Biochemist: The target is a bacterial ANTAR domain-containing protein: MTAAVDRDYAARWEVDGARGHADTMCCLIDSATEHLDGAQRTCAEAILDRARLVLADLDRLAEVLR

The starting minibinder is: NREEAKRLYELAKKPAEAFATVLKRLHKLKEEFKDDPEVREALKTLIKGYKQLFEGTIEVIKLALENMEEEEEEEEEEEEEEEED

Predicted complex (target, then binder):
Amino acid sequence: MTAAVDRDYAARWEVDGARGHADTMCCLIDSATEHLDGAQRTCAEAILDRARLVLADLDRLAEVLR
Amino acid sequence: NREEAKRLYELAKKPAEAFATVLKRLHKLKEEFKDDPEVREALKTLIKGYKQLFEGTIEVIKLALENMEEEEEEEEEEEEEEEED
């Protein structure tokens, strides 16, 4: 095992943790949107769409680190 | 209502407490992988998106809590109007 492999392994653990945190934020936004309407709801839905892109970026990074 | 507001507030504590730590760790990874352009660029994009996500999440939760408080005030006003009629 090389230092680069240990680095990738540690990084993947950090990315997995960040993904869990981002997923929690998605759930919070979804729940909060139930109390919003009009422009506020539209803004919150746009933020949720961006949150899903962050989850995709996290998944992509985890694949790169394999 | 008040129970839902308390639930949202309690659920928001985890992301708020973890945000600075997660962001710091992502920046540290970016430095560790400065010799790997693919990983470094992915981390750069991720850090930007992660920060925006947290800021947006906090704003959305604040707006929802404000709306729930406003709904309670409107409810009380309606009860007073019924007494006047």

Structural biologist: All structures and outcomes here are computed predictions, not laboratory measurements.

Biochemist: Would K28R + A42I in the binder tighten or loosen its grip?

Structural biologist: Tighten it, by prediction. In the binder's first helix, K28 has no steady contact, whereas R28 forms a salt bridge with target E14, displacing that of binder R25. In the second helix, A42 hardly reaches target L61, while the larger isoleucine rests against target R60 and L61. Either could be responsible, and both enter the parent sequence, on which the next round builds.

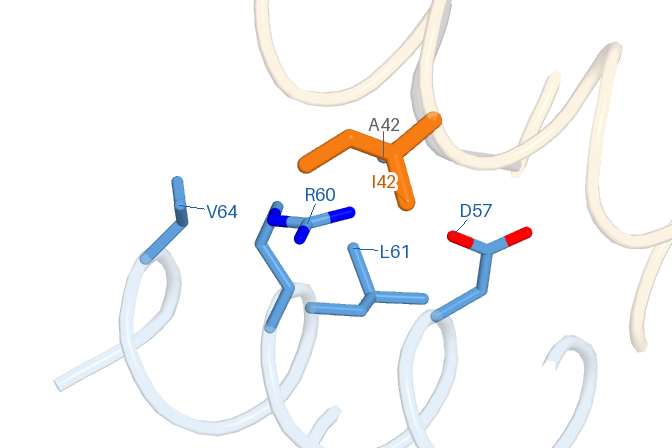
A42I beside target D57, R60, L61 and V64, with the old side chain gray, the new orange and target residues blue. In every panel, a dashed line is a polar contact in that particular model; the text counts only contacts that most of the models share.

Biochemist: Does D35N reduce the binder's hold?

Structural biologist: No, the predicted hold is about the same. This loop position loses its salt bridge to target R7, and binder E32 loses its backbone hydrogen bond to that arginine. Both seem dispensable, and the parent sequence stays.

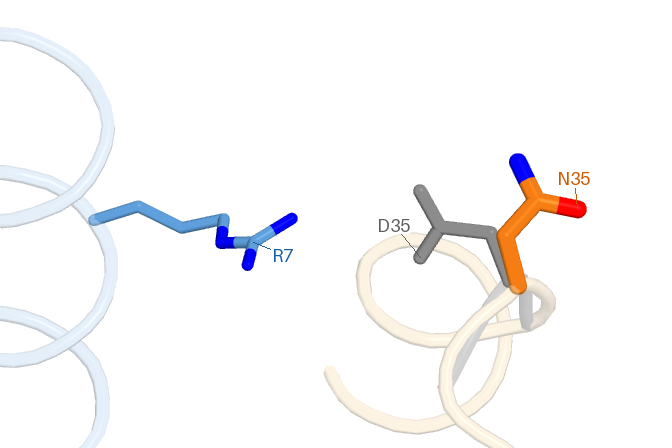
D35N beside target R7.

Biochemist: Should I worry that Y50S + N67V might wreck binding?

Structural biologist: Yes, binding is predicted to worsen. Y50 hydrogen bonds to target H21 and lies against H21 and M25, but serine only grazes target V54. Valine cannot replace the hydrogen bonds from N67 to target Q40 and the H35 backbone. This round cannot separate the two losses, and neither change is kept.

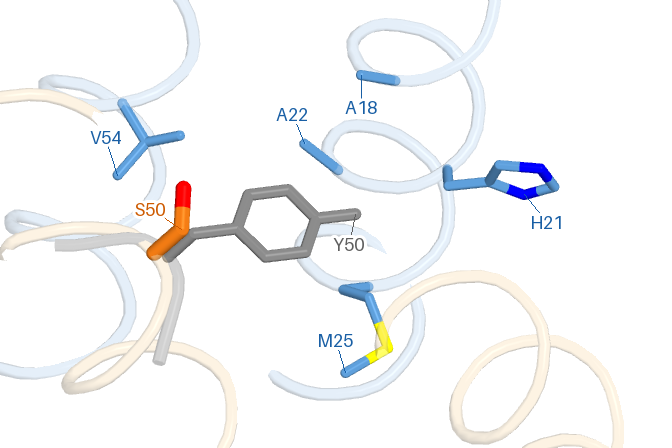
Y50S with target A18, H21, A22, M25 and V54.

Biochemist: Would you expect E4A to help engage the target?

Structural biologist: No, modelled engagement seems unaffected. Alanine removes a negative charge near target E34 but gives up a hydrogen bond to target H35, so the effects may cancel. E4 stays.

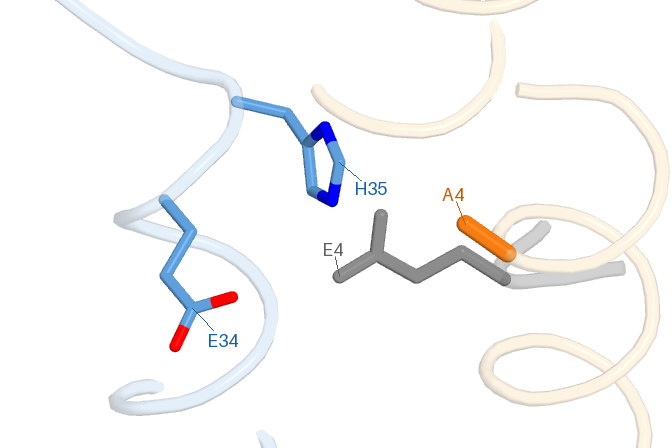
E4A near target E34 and H35.

Biochemist: Would P15W make a stronger or weaker binder?

Structural biologist: Stronger, as predicted. Proline touches target T24 and L28, with a backbone hydrogen bond to target H21. Tryptophan keeps these, adds hydrogen bonds to H21 and also covers target H21 and M25. The gain may reflect the added bonding, or the removal of a proline that strains the first helix. W15 joins the parent sequence.

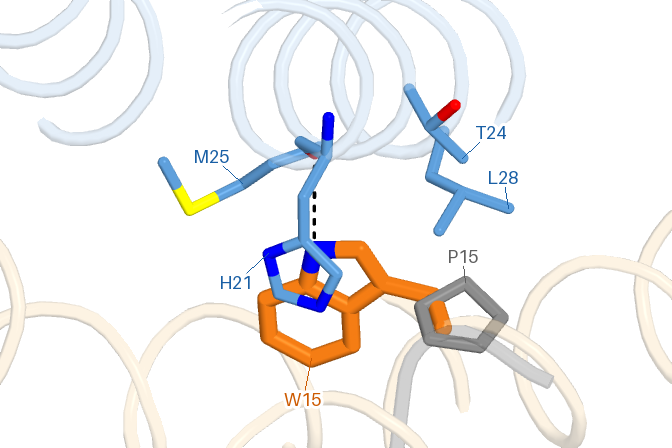
P15W with target H21, T24, M25 and L28.

Biochemist: Does L46Y do anything to binding at all?

Structural biologist: Not really, it is predicted to be neutral. From the second helix, both side chains meet target V54, D57 and L58. Leucine apparently covers that patch adequately, and it stays.

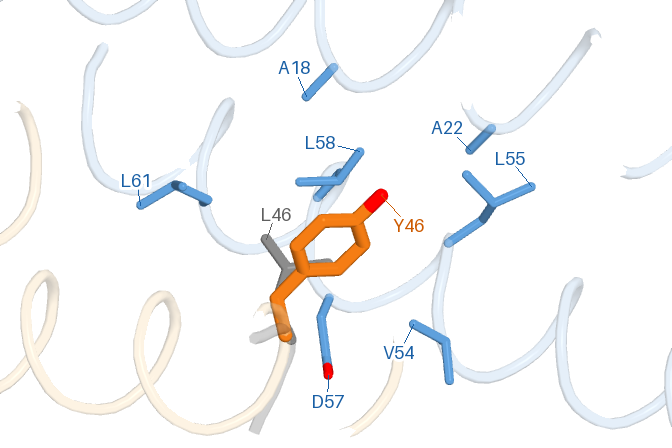
L46Y amid target residues including V54, D57 and L58.

Biochemist: Would L11V + V39L tighten or loosen the grip?

Structural biologist: Loosen it greatly, the prediction says. The shorter V11 keeps target L28 but loses T24, and binder position 39 switches from target L61 to R7. The binder shifts, and its W15 loses hydrogen bonds to target H21. Even conservative swaps may upset how the helices sit, though neither can be blamed alone. Both are dropped.

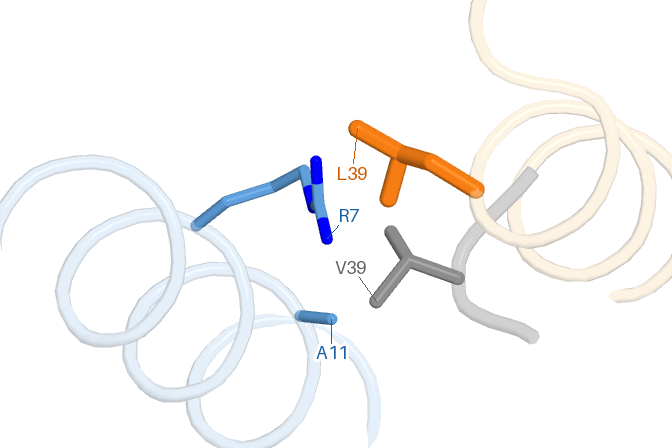
V39L near target R7 and A11, with the old binder laid onto the new pose.

Biochemist: Does F33Q + D35N reduce the hold?

Structural biologist: Yes, the predicted hold falls sharply. In the parent sequence, F33 nestles among target R7, D8, A11 and L65, and D35 pairs with R7. The variant cannot be placed reliably, so its contacts are unknown. Since D35N alone is tolerated in an earlier round, I suspect the loss of the ring. Neither is kept.

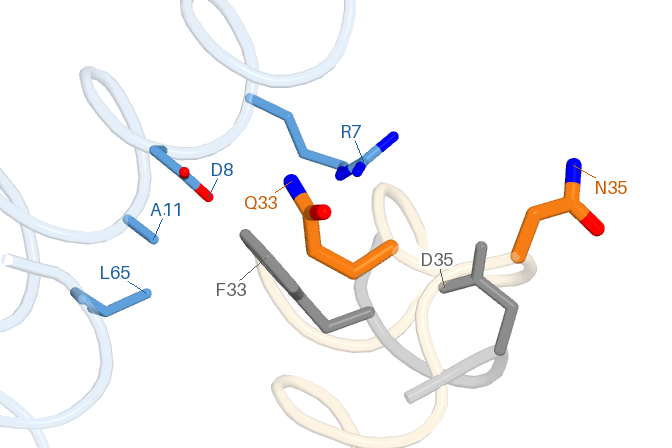
F33Q + D35N with target R7, D8, A11 and L65.

Biochemist: Is R25T a threat to binding?

Structural biologist: No, it seems to leave predicted binding alone. R25 only brushes target E14, and threonine sits against it. Binder R28 already supplies the salt bridge, which may make this charge unnecessary. The parent sequence is unchanged.

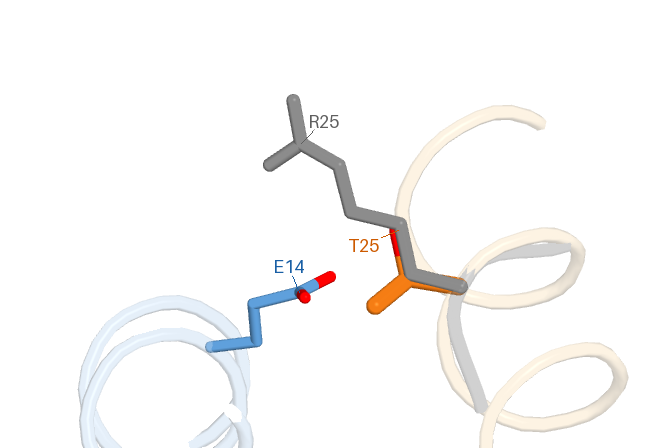
R25T beside target E14.

Biochemist: Would you expect F33L to help engagement?

Structural biologist: No, it is expected to hinder it severely. No dependable arrangement emerges to compare with the phenylalanine's contacts at target R7, D8, A11 and L65. Leucine is also hydrophobic, so the site probably needs the size or flat face of a ring. F33 stays.

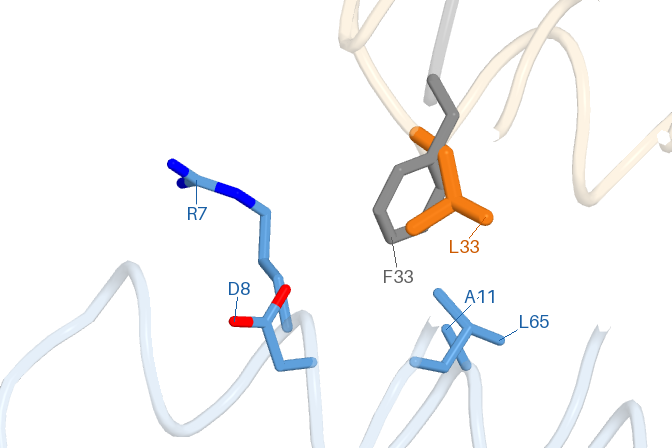
F33L with target R7, D8, A11 and L65.

Biochemist: With W15Y + T57I, is the binder stronger or weaker?

Structural biologist: Weaker, as computed. Tyrosine retains the backbone hydrogen bond to target H21 but loses tryptophan's other bonds there and its contact with target T24. In the second helix, T57 touches target I29, and isoleucine adds M25. Either change could carry the cost, and both are dropped.

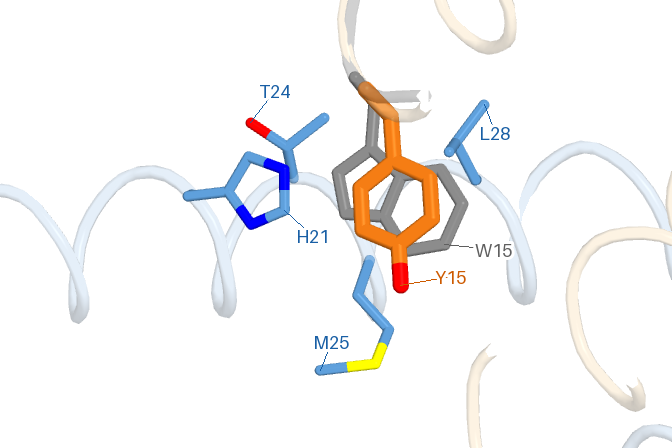
W15Y with target H21, T24, M25 and L28.

Biochemist: Does D35V do anything to binding?

Structural biologist: Yes, it weakens predicted binding greatly. The salt bridge to target R7 goes, as do binder E32's contacts with it. Yet D35N loses that bridge harmlessly, so charge is an unlikely explanation. Aspartate and asparagine suit turns that branched, hydrophobic valine adopts poorly, so the loop's shape may be what matters. D35 stays.

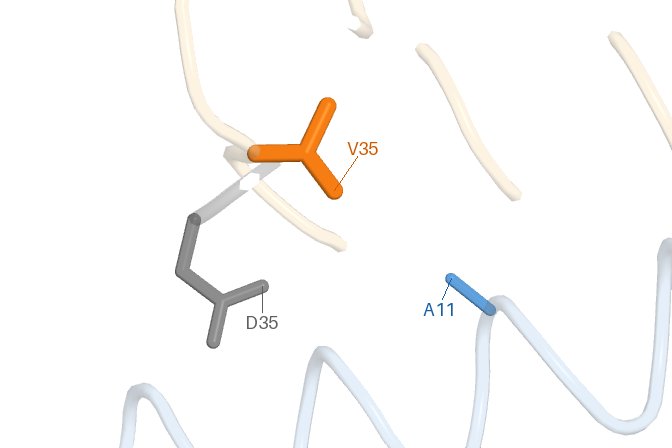
D35V near target A11, with the old binder laid onto the new pose.

Biochemist: Would E4N + Q52D tighten or loosen the grip?

Structural biologist: Likely neither, by prediction. N4 loses the hydrogen bond to target H35 along with the like-charge pairing with E34, and D52 gives up glutamine's hydrogen bond to target R50. These polar contacts appear to contribute little overall. Neither change is adopted.

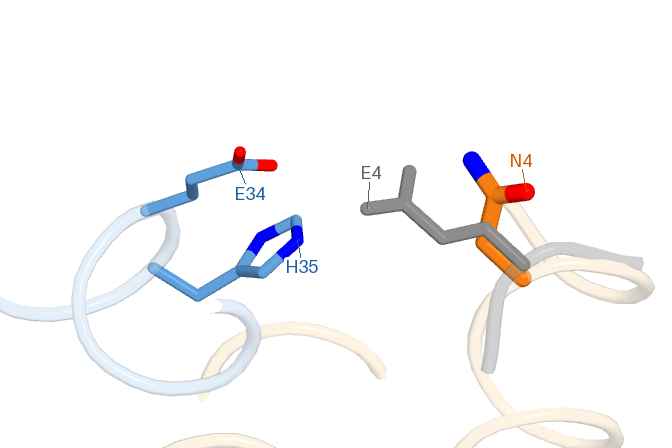
E4N near target E34 and H35.

Biochemist: Does L29Y reduce the hold?

Structural biologist: Yes, the modelled hold is much reduced. Both side chains reach target A11 and E14 from the first helix, and elsewhere binder Y50 loses its packing against target H21. The contacts do not explain so large a drop. L29 stays.

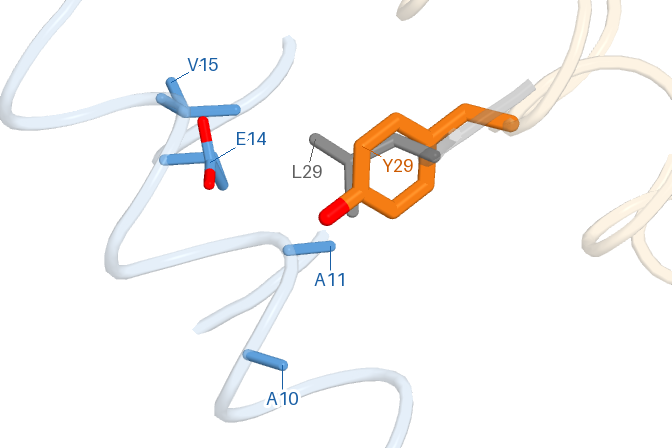
L29Y with target A10, A11, E14 and V15.

Biochemist: Should I worry about W15E?

Structural biologist: No, predicted binding is about level. Glutamate still hydrogen bonds to target H21 and touches H21 and T24. It misses target M25 and L28, but binder F54 and T57 now reach M25. A large ring therefore seems optional, perhaps because neighbors compensate. The parent sequence keeps W15.

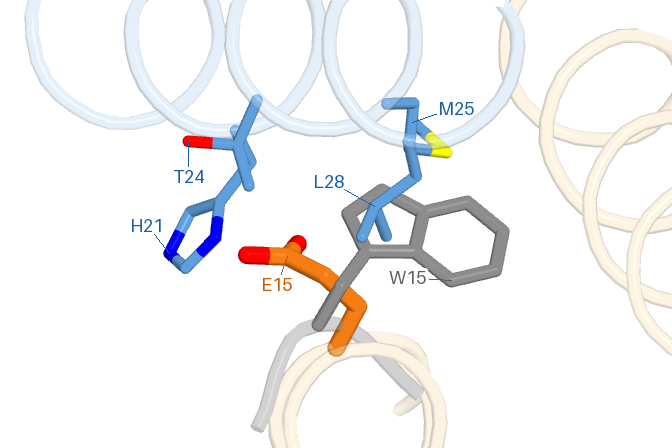
W15E with target H21, T24, M25 and L28.

Biochemist: Would you expect L53S to help engagement?

Structural biologist: Yes, it is predicted to help. From the second helix, leucine contacts target M25, R50, A51 and V54, while serine keeps only M25. However, binder T57 gains target M25, binder V60 gains target I47, and binder N67 bonds to target Q40. A smaller side chain may let the rest of the helix settle closer. S53 joins the parent sequence.

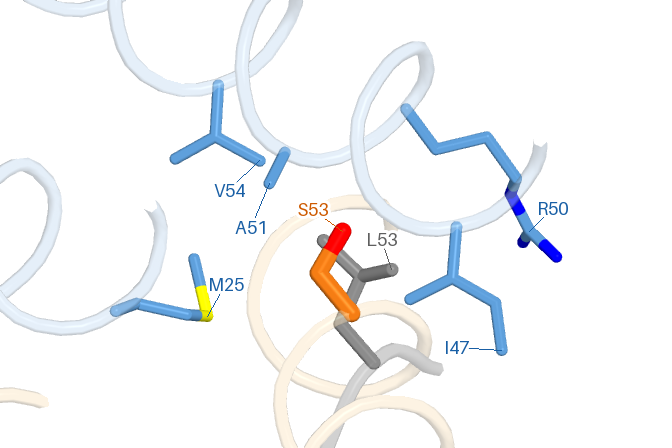
L53S with target M25, I47, R50, A51 and V54.

Biochemist: Would F33Y give a stronger or weaker binder?

Structural biologist: Neither, the prediction is comparable. Tyrosine keeps the packing against target R7, A11 and L65, and adds hydrogen bonds to target D8 and the R7 and D8 backbone. That supports the ring as the important feature, with no evident benefit from the hydroxyl. F33 stays.

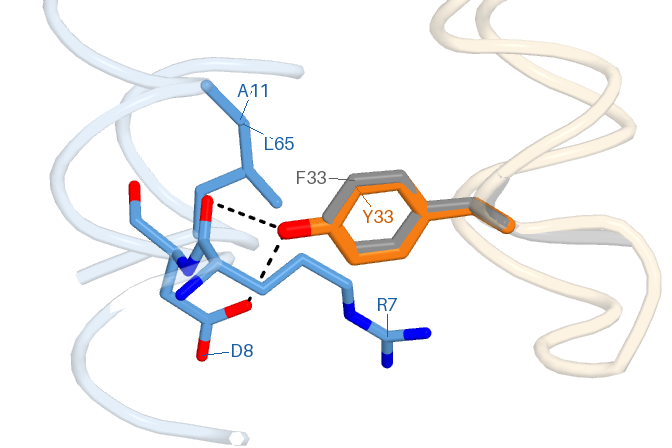
F33Y with target R7, D8, A11 and L65.

Biochemist: Does N67V alone do anything?

Structural biologist: Not really, the computed effect is neutral. Hydrogen bonds to target Q40 and the H35 backbone give way to glancing contacts with target H35, L36 and Q40. This points to Y50S as the costly half of the earlier pair, although the parent sequence now differs. N67 stays.

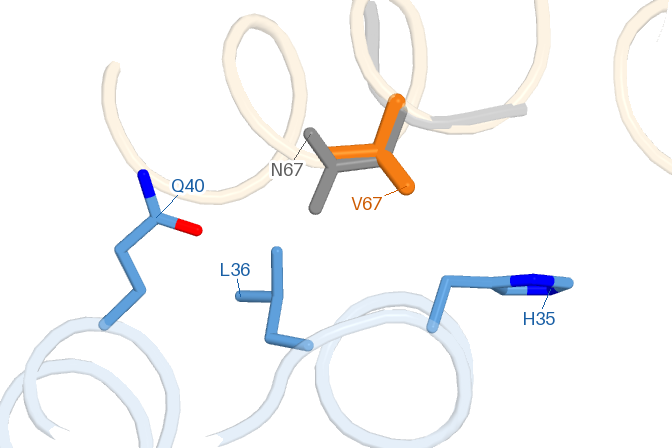
N67V near target H35, L36 and Q40.

Biochemist: Might L46W + Q52R wreck binding?

Structural biologist: Yes, it is predicted to worsen greatly. Tryptophan keeps leucine's contacts with target V54, D57 and L58, reaches target A18 and bonds to the V54 backbone, while binder Y50 loses its bond to the A18 backbone. Where Q52 scarcely meets target R50, arginine presses a like charge against it. Crowding, repulsion or both may be responsible, and neither change is kept.

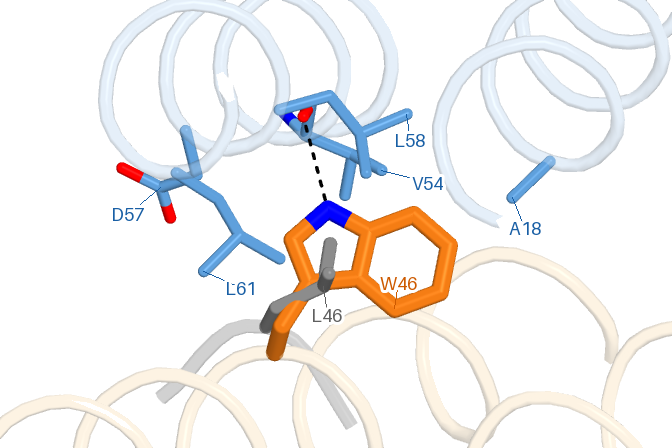
L46W with target A18, V54, D57, L58 and L61.

Biochemist: Which design is best overall?

Structural biologist: The one carrying P15W + K28R + A42I + L53S, predicted to bind far better than the start: NREEAKRLYELAKKWAEAFATVLKRLHRLKEEFKDDPEVREILKTLIKGYKQSFEGTIEVIKLALENMEEEEEEEEEEEEEEEED

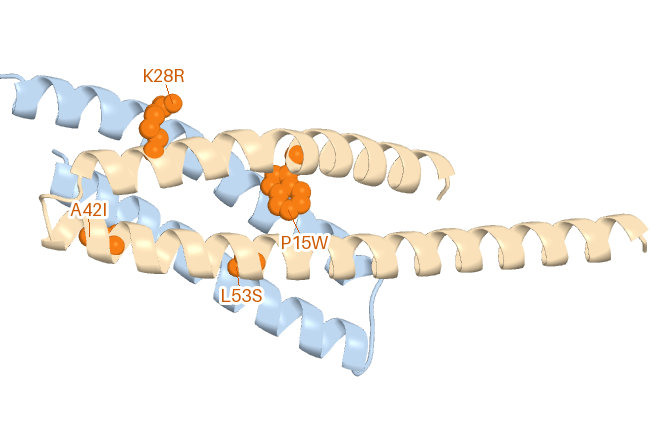
The final complex, with the target pale blue, the binder pale orange and side chains that differ from the start as orange spheres.

Biochemist: What does this target want from a binder?

Structural biologist: The predictions favor an aromatic ring at binder position 33, against target R7, A11 and L65, with leucine at binder 29 and aspartate or asparagine at 35 in the loop. Around target H21, they favor a hydrogen-bonding residue such as tryptophan or glutamate over proline at binder 15, and probably tyrosine at 50. Along the binder's second helix, leucine suffices at 46, and small serine is preferred to leucine at 53. Binder R28 and I42 are favored as a pair, facing target E14 and L61 respectively.

The polar contacts of binder positions 4 and 67 seem optional, as does the charge at 25. The predictions argue against F33L, L29Y and D35V individually, and against L11V + V39L, W15Y + T57I and L46W + Q52R as pairs. Overall, they favor side chains that appear to let both helices sit snugly, even when that means a smaller residue touching less of the target.